# Designing a minibinder against a bacterial copper(I)-binding protein

The target was a copper(I)-binding protein from Pseudomonadota, possibly a single domain of it. The binding site spanned several β-strands and their neighboring loops.

Target sequence: MRVVAVLLALSAGCAHAADIEVVAPWTRATVRLLKVSSAYMELRSAQGATLVGASSPVAGSVELHEMRMEGDLMKMRFVPRLPLPAGKSVALTPGGYHLMLYDLKQQLQEGTRVPIRLDFEISGGGRESLQIQAEVRPLR

Starting sequence of the 70-residue binder: QNGNRIVLFARLSKSGDDSFNVKIYRPDDDLYSQFEVEASDFEELYEAIVKTLDEQGIPYDSINLDYYEQ

The two are predicted to dock like this:
Amino acid sequence: MRVVAVLLALSAGCAHAADIEVVAPWTRATVRLLKVSSAYMELRSAQGATLVGASSPVAGSVELHEMRMEGDLMKMRFVPRLPLPAGKSVALTPGGYHLMLYDLKQQLQEGTRVPIRLDFEISGGGRESLQIQAEVRPLR
Amino acid sequence: QNGNRIVLFARLSKSGDDSFNVKIYRPDDDLYSQFEVEASDFEELYEAIVKTLDEQGIPYDSINLDYYEQ
């Protein structure tokens, strides 16, 4: 008699918790004199999302950029919104999409981790944020 | 001030065990400088690049390193 009402309420919330996956986030090590680095990762949204912002406590700002080489011309642009089509992986890689970490407040040392907050617009109109830990890697 | 907005990109390719070919770019510009440096670790590499840019009189606020294996 009252069992039916309870079952409908339980199914509505679970799908959002697992929608966005961040795989192998990493950033390049720096020396104390350098105030910039880049971060890379794979992003996947099962239902579809858009990356719309990023920040980190170790940087003054974090921006999404796209780089393309046309011969010896380096083209680079700010990307305010990066779509994550449902069920497809989107890569942030050297020579492509990447996060720029500007005005670093500390040296990024190999073997440590950098917290990065990623902000998403999700399918259905909401917003979600994820905190990830980017591995600081050496050059190579 | 929000700091460094003029960022040079140093694209590296390894030319030997401790040798690197370095190409310097400004965003939306052609190749700005190219040189070789010797370095056996990460800090030596950064220091060699900085030294070379200073010797060439190339102004910059920051350098982003990008490794590009040949």

Each round altered the best design so far, called the template, and was judged against it. All structures and shifts in binding came from computation, not from measurement.

## Round 1: Y32L

Y32L, in strand 4 of the binder, was predicted to weaken binding. Neither the starting design nor this variant could be placed reliably on the target, so no contacts explained the result.

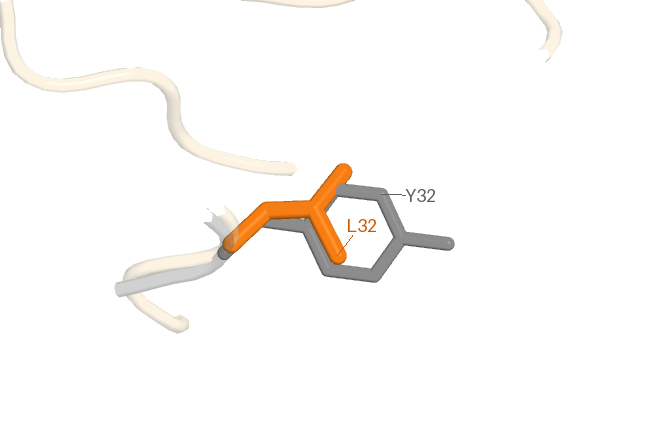
Y32L, with the old binder laid onto the new pose, the old side chain gray and the new one orange; target residues, blue in close-ups, are too distant to be drawn here. Only one of the repeated predictions is pictured each time, with dashes for its possible hydrogen bonds; the discussion ignores those that don't recur across predictions.

## Round 2: F9V

With F9V in strand 1, the binder was predicted to bind worse. A large aromatic ring gave way to a small branched side chain, and the binding mode remained unresolved.

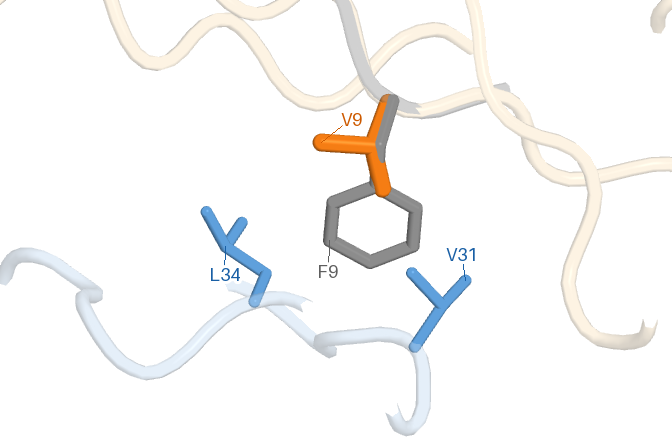
F9V near target V31 and L34, with the old binder laid onto the new pose.

## Round 3: F9K

The predicted effect of F9K was negative. Lysine put a flexible, charged chain in place of the hydrophobic ring, but with no dependable pose the cause could not be traced.

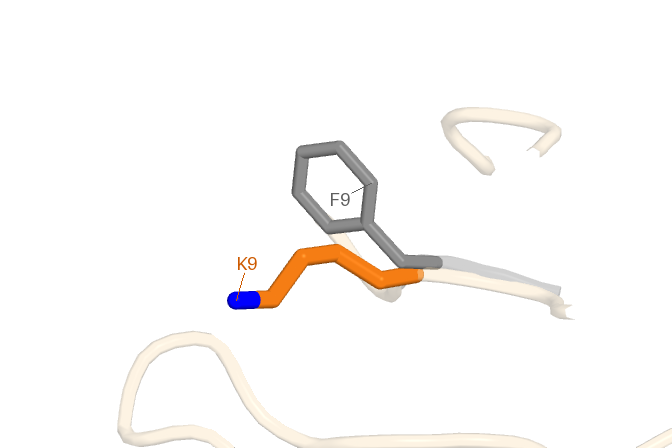
F9K, with the old binder laid onto the new pose and no target residue near enough to draw.

## Round 4: F9Y and R26T

Together, F9Y and R26T gave a predicted loss. One added a hydroxyl to the strand 1 ring, and the other removed a positive charge from a loop. The placement stayed uncertain, and neither change could be singled out.

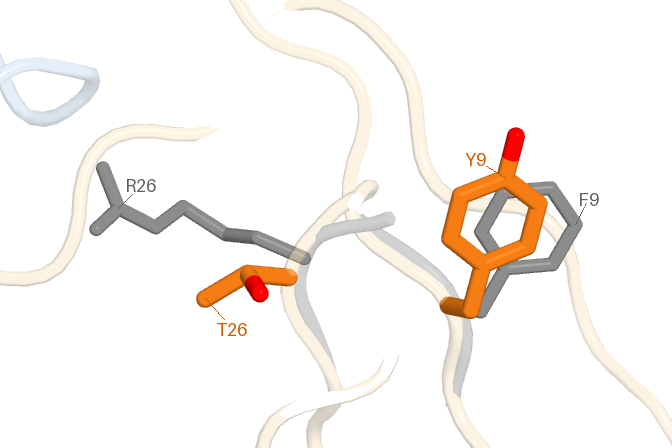
F9Y and R26T, with the old binder laid onto the new pose and no target residue near enough to draw.

## Round 5: D66E

D66E, in strand 5, was computed to be unfavorable. It kept the negative charge while lengthening the side chain by one methylene. No trustworthy interface was available to show why that mattered.

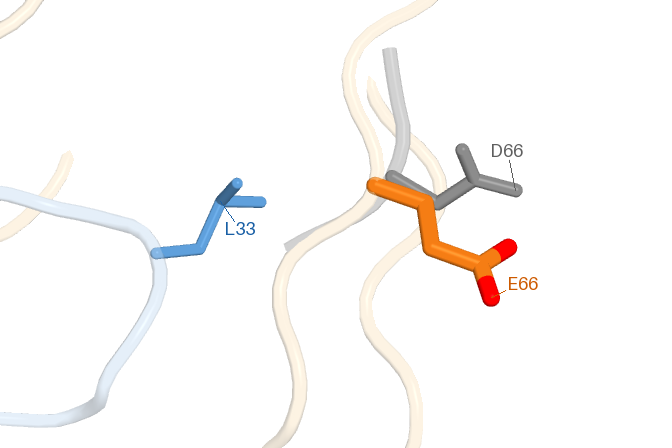
D66E near target L33, with the old binder laid onto the new pose.

## Round 6: F42S

The change F42S, in helix 1, was predicted to weaken binding. Small, polar serine removed much hydrophobic surface, though the still undefined pose offered no explanation. The starting design remained the template.

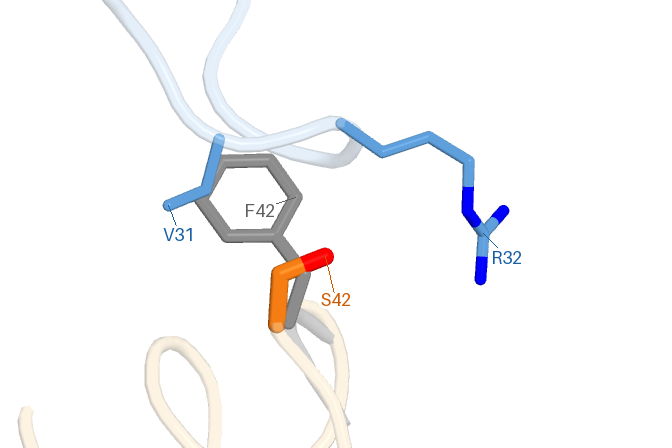
F42S near target V31 and R32, with the old binder laid onto the new pose.

## Round 7: R11F

R11F, in strand 1, produced a predicted gain and became the template. The binder now adopted a well-defined pose, with F11 resting against target M67 and M74. Methionine's flexible, sulfur-containing side chain fits well against aromatic rings, so this patch probably suited phenylalanine better than charged arginine.

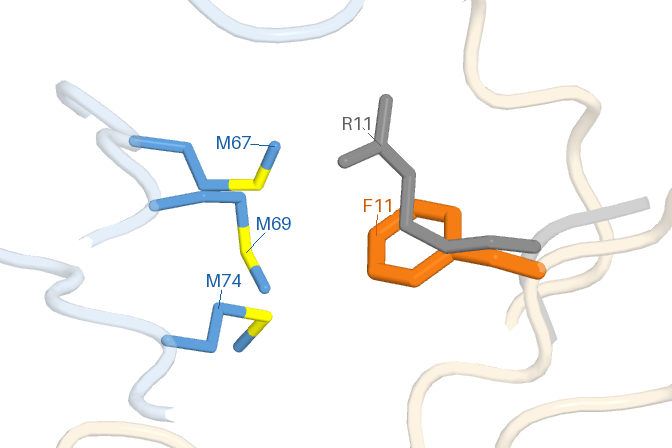
R11F with target M67, M69 and M74.

## Round 8: D66L

The D66L variant was predicted to bind worse. In the template, D66 lay against target R28, formed a salt bridge with it and hydrogen-bonded to target Y40. Leucine can make neither polar interaction, which may explain why the pose became uncertain again.

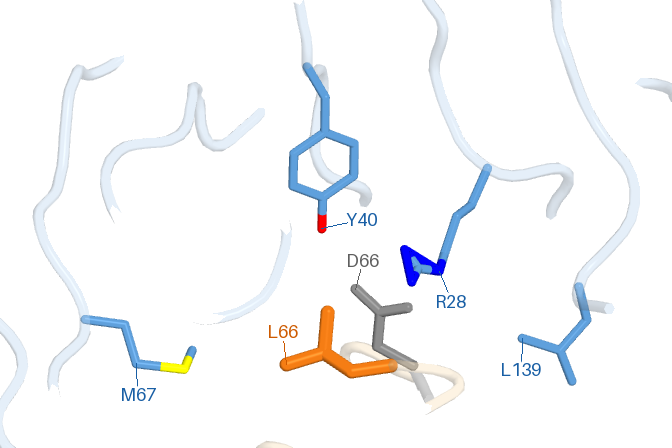
D66L with target R28, Y40, M67 and L139.

## Round 9: N2H

N2H, in a loop near the binder's N-terminus, left predicted binding about the same. Asparagine had made no lasting contact, whereas histidine hydrogen-bonded to target S61 and leaned on Y102. Binder N64 also gained contact with target M100. The added contacts brought no clear benefit, and the change was not kept.

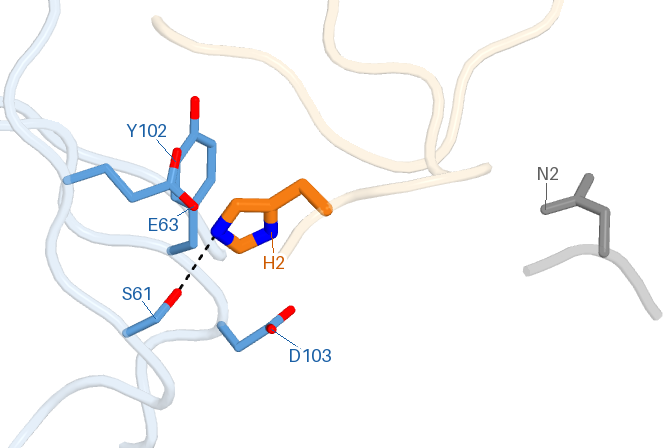
N2H with target S61, E63, Y102 and D103, the old binder laid onto the new pose.

## Round 10: R26E

R26E caused a large predicted loss. The loop arginine had only grazed target M74, yet reversing its charge left the binder without a reliable pose. So slight a contact did not explain the result; altered electrostatics or loop shape may have contributed.

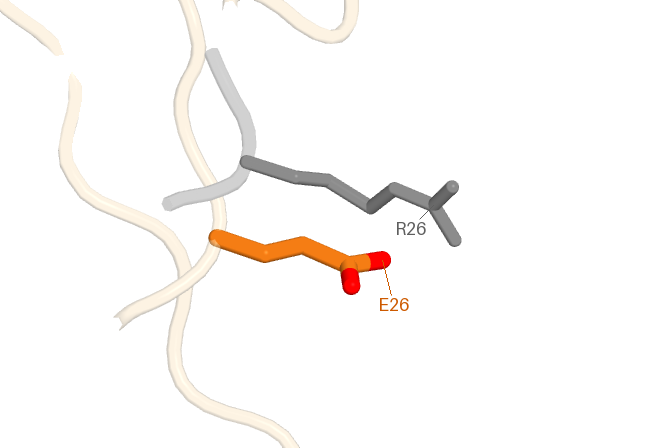
R26E, with no target residue near enough to draw.

## Round 11: F42L

F42L was computed to be favorable and was carried forward. Both side chains sat against target A29, T30, V31 and L139, so the contacts alone did not account for the difference. Given the predicted loss with serine in round 6, this largely nonpolar patch seemed to need a hydrophobic partner, with leucine perhaps fitting more comfortably than a rigid ring.

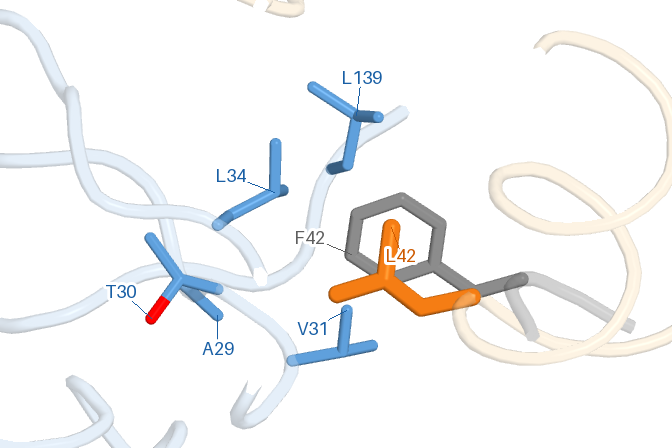
F42L with target A29, T30, V31, L34 and L139.

## Round 12: N2H and D30R

Combining N2H with D30R was predicted to strengthen binding, and both entered the template. N2 had only brushed target Y102, whereas H2 lay against Y102 and E63 and hydrogen-bonded to E63. In strand 3, D30 had been at the fringe of target D72 and L73, whereas R30 rested against D72.

Replacing a negative charge with a positive one beside an aspartate plausibly helped, although no salt bridge appeared. N2H alone had been neutral on an earlier template, but D30R was never tried alone, so the predicted gain belonged to the pair.

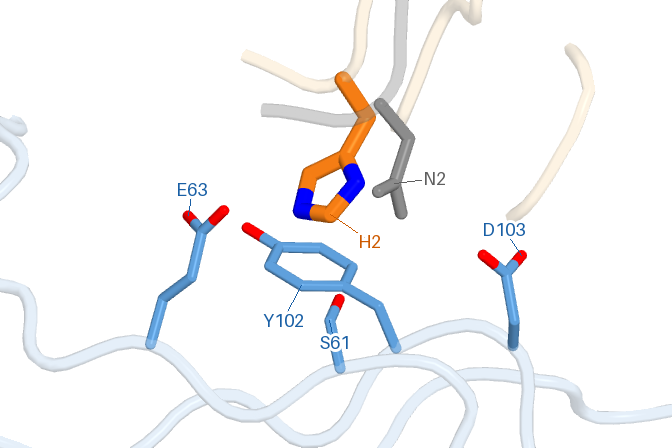
N2H with target S61, E63, Y102 and D103.

## Round 13: F11K

For F11K, the predicted effect was strongly negative. The ring's contacts with target M67 and M74 disappeared, along with any well-defined pose. Lysine and the original arginine both fared worse than phenylalanine, suggesting that these methionines favored a hydrophobic partner over a positive charge.

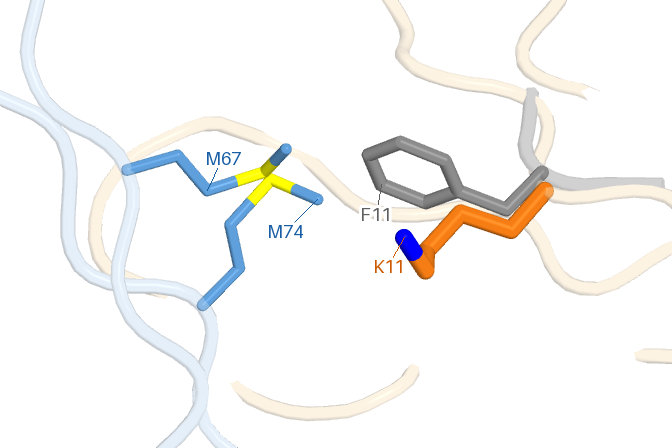
F11K with target M67 and M74.

## Round 14: D66Q

D66Q was predicted to weaken binding. Glutamine hydrogen-bonded to target R28, S38 and Y40 but gave up aspartate's salt bridge to R28. Elsewhere, binder N64 lost contact with target M100, and binder Y68 with target M67.

Neutral hydrogen bonds apparently did not replace the charge pair. Since glutamate had also been computed to be unfavorable, albeit before a pose emerged, aspartate's short reach may have mattered as well as its charge.

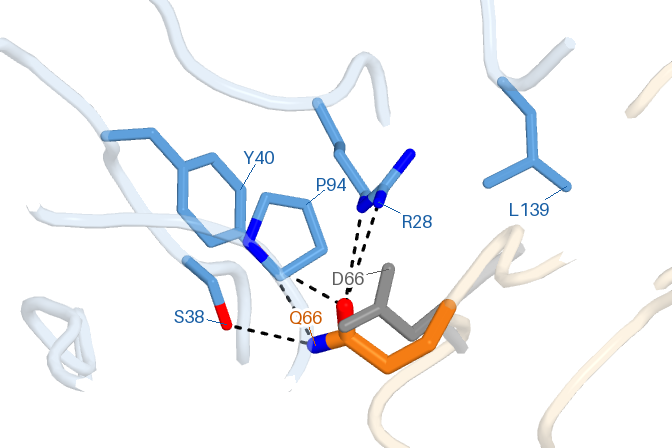
D66Q with target R28, S38, Y40, P94 and L139.

## Round 15: F9W

Predicted binding was essentially unchanged by F9W, and the template kept phenylalanine. F9 nestled against target M74, M76 and M100; tryptophan retained these partners and also reached M67 and H98. Binder P27 gained contact with target M76, while binder N64 lost M100.

Alongside the predicted losses with valine and lysine, this suggested that a large hydrophobic ring suited the methionine cluster, but that further bulk added little.

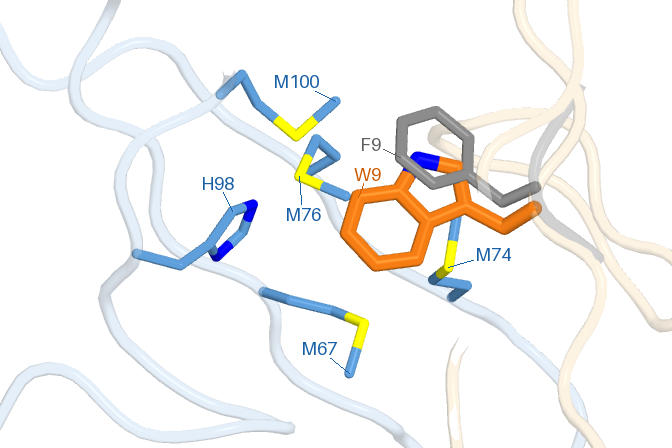
F9W with target M67, M74, M76, H98 and M100.

## Round 16: P27A

P27A made no appreciable difference to predicted binding and was not retained. The loop proline had made only glancing contact with target M74, and alanine was similarly marginal against M74 and M76. Proline's backbone rigidity appeared dispensable here.

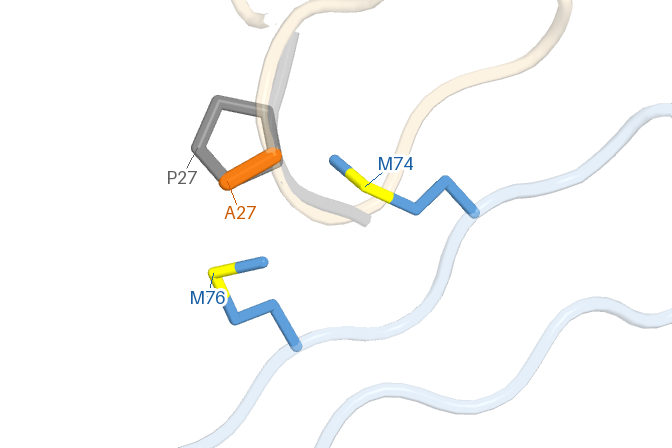
P27A with target M74 and M76.

## Round 17: N64F

With N64F in strand 5, the binder was predicted to bind better, and the change was kept. Asparagine had touched target V36 and M100; phenylalanine held both and extended across S37 and S38. The larger nonpolar ring probably covered this strand surface more fully, outweighing the contact lost between binder L65 and target L139.

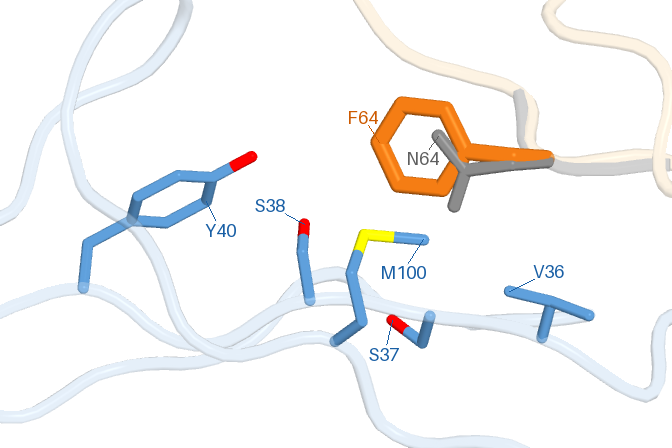
N64F with target V36, S37, S38, Y40 and M100.

## The best design

The round 17 design was the best overall, carrying N2H, R11F, D30R, F42L and N64F. It was predicted to bind far better than the starting design, with a confidently modelled interface.

Final sequence: QHGNRIVLFAFLSKSGDDSFNVKIYRPDDRLYSQFEVEASDLEELYEAIVKTLDEQGIPYDSIFLDYYEQ

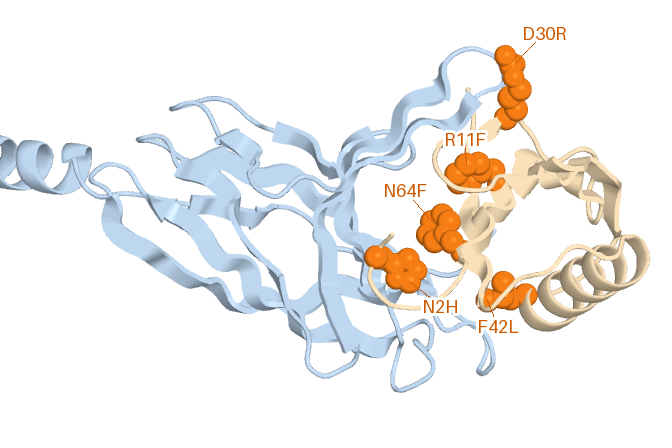
The final complex, with the target pale blue, the binder pale orange and the side chains that differ from the start shown as orange spheres.

## What the target wanted from a binder

The predictions favored hydrophobic rings against the target's methionines: binder F11 on M67 and M74, F9 on M74, M76 and M100, and F64 on M100 and the V36 to S38 stretch. They preferred leucine at binder position 42, facing target T30, V31 and L139, and aspartate at position 66, paired with target R28. H2 and R30 were favored together, although only H2, against target Y102, kept a steady contact in the final model.

Other contacts went untested. Binder D28 and D29 made backbone hydrogen bonds with target M74, as binder L31 did with target D72. Binder Y25 and Y68 added rings around target M69, Y46 covered target V31, L33 and L34, and Y67 met target L139 and R140.

The predictions argued against a positive charge at binder position 11, valine or lysine at 9, serine at 42, glutamate at 26, and replacing D66 with glutamate, leucine or glutamine. Overall, they favored well-fitted hydrophobic side chains and a preserved salt bridge, while extra contacts alone did not guarantee a predicted gain.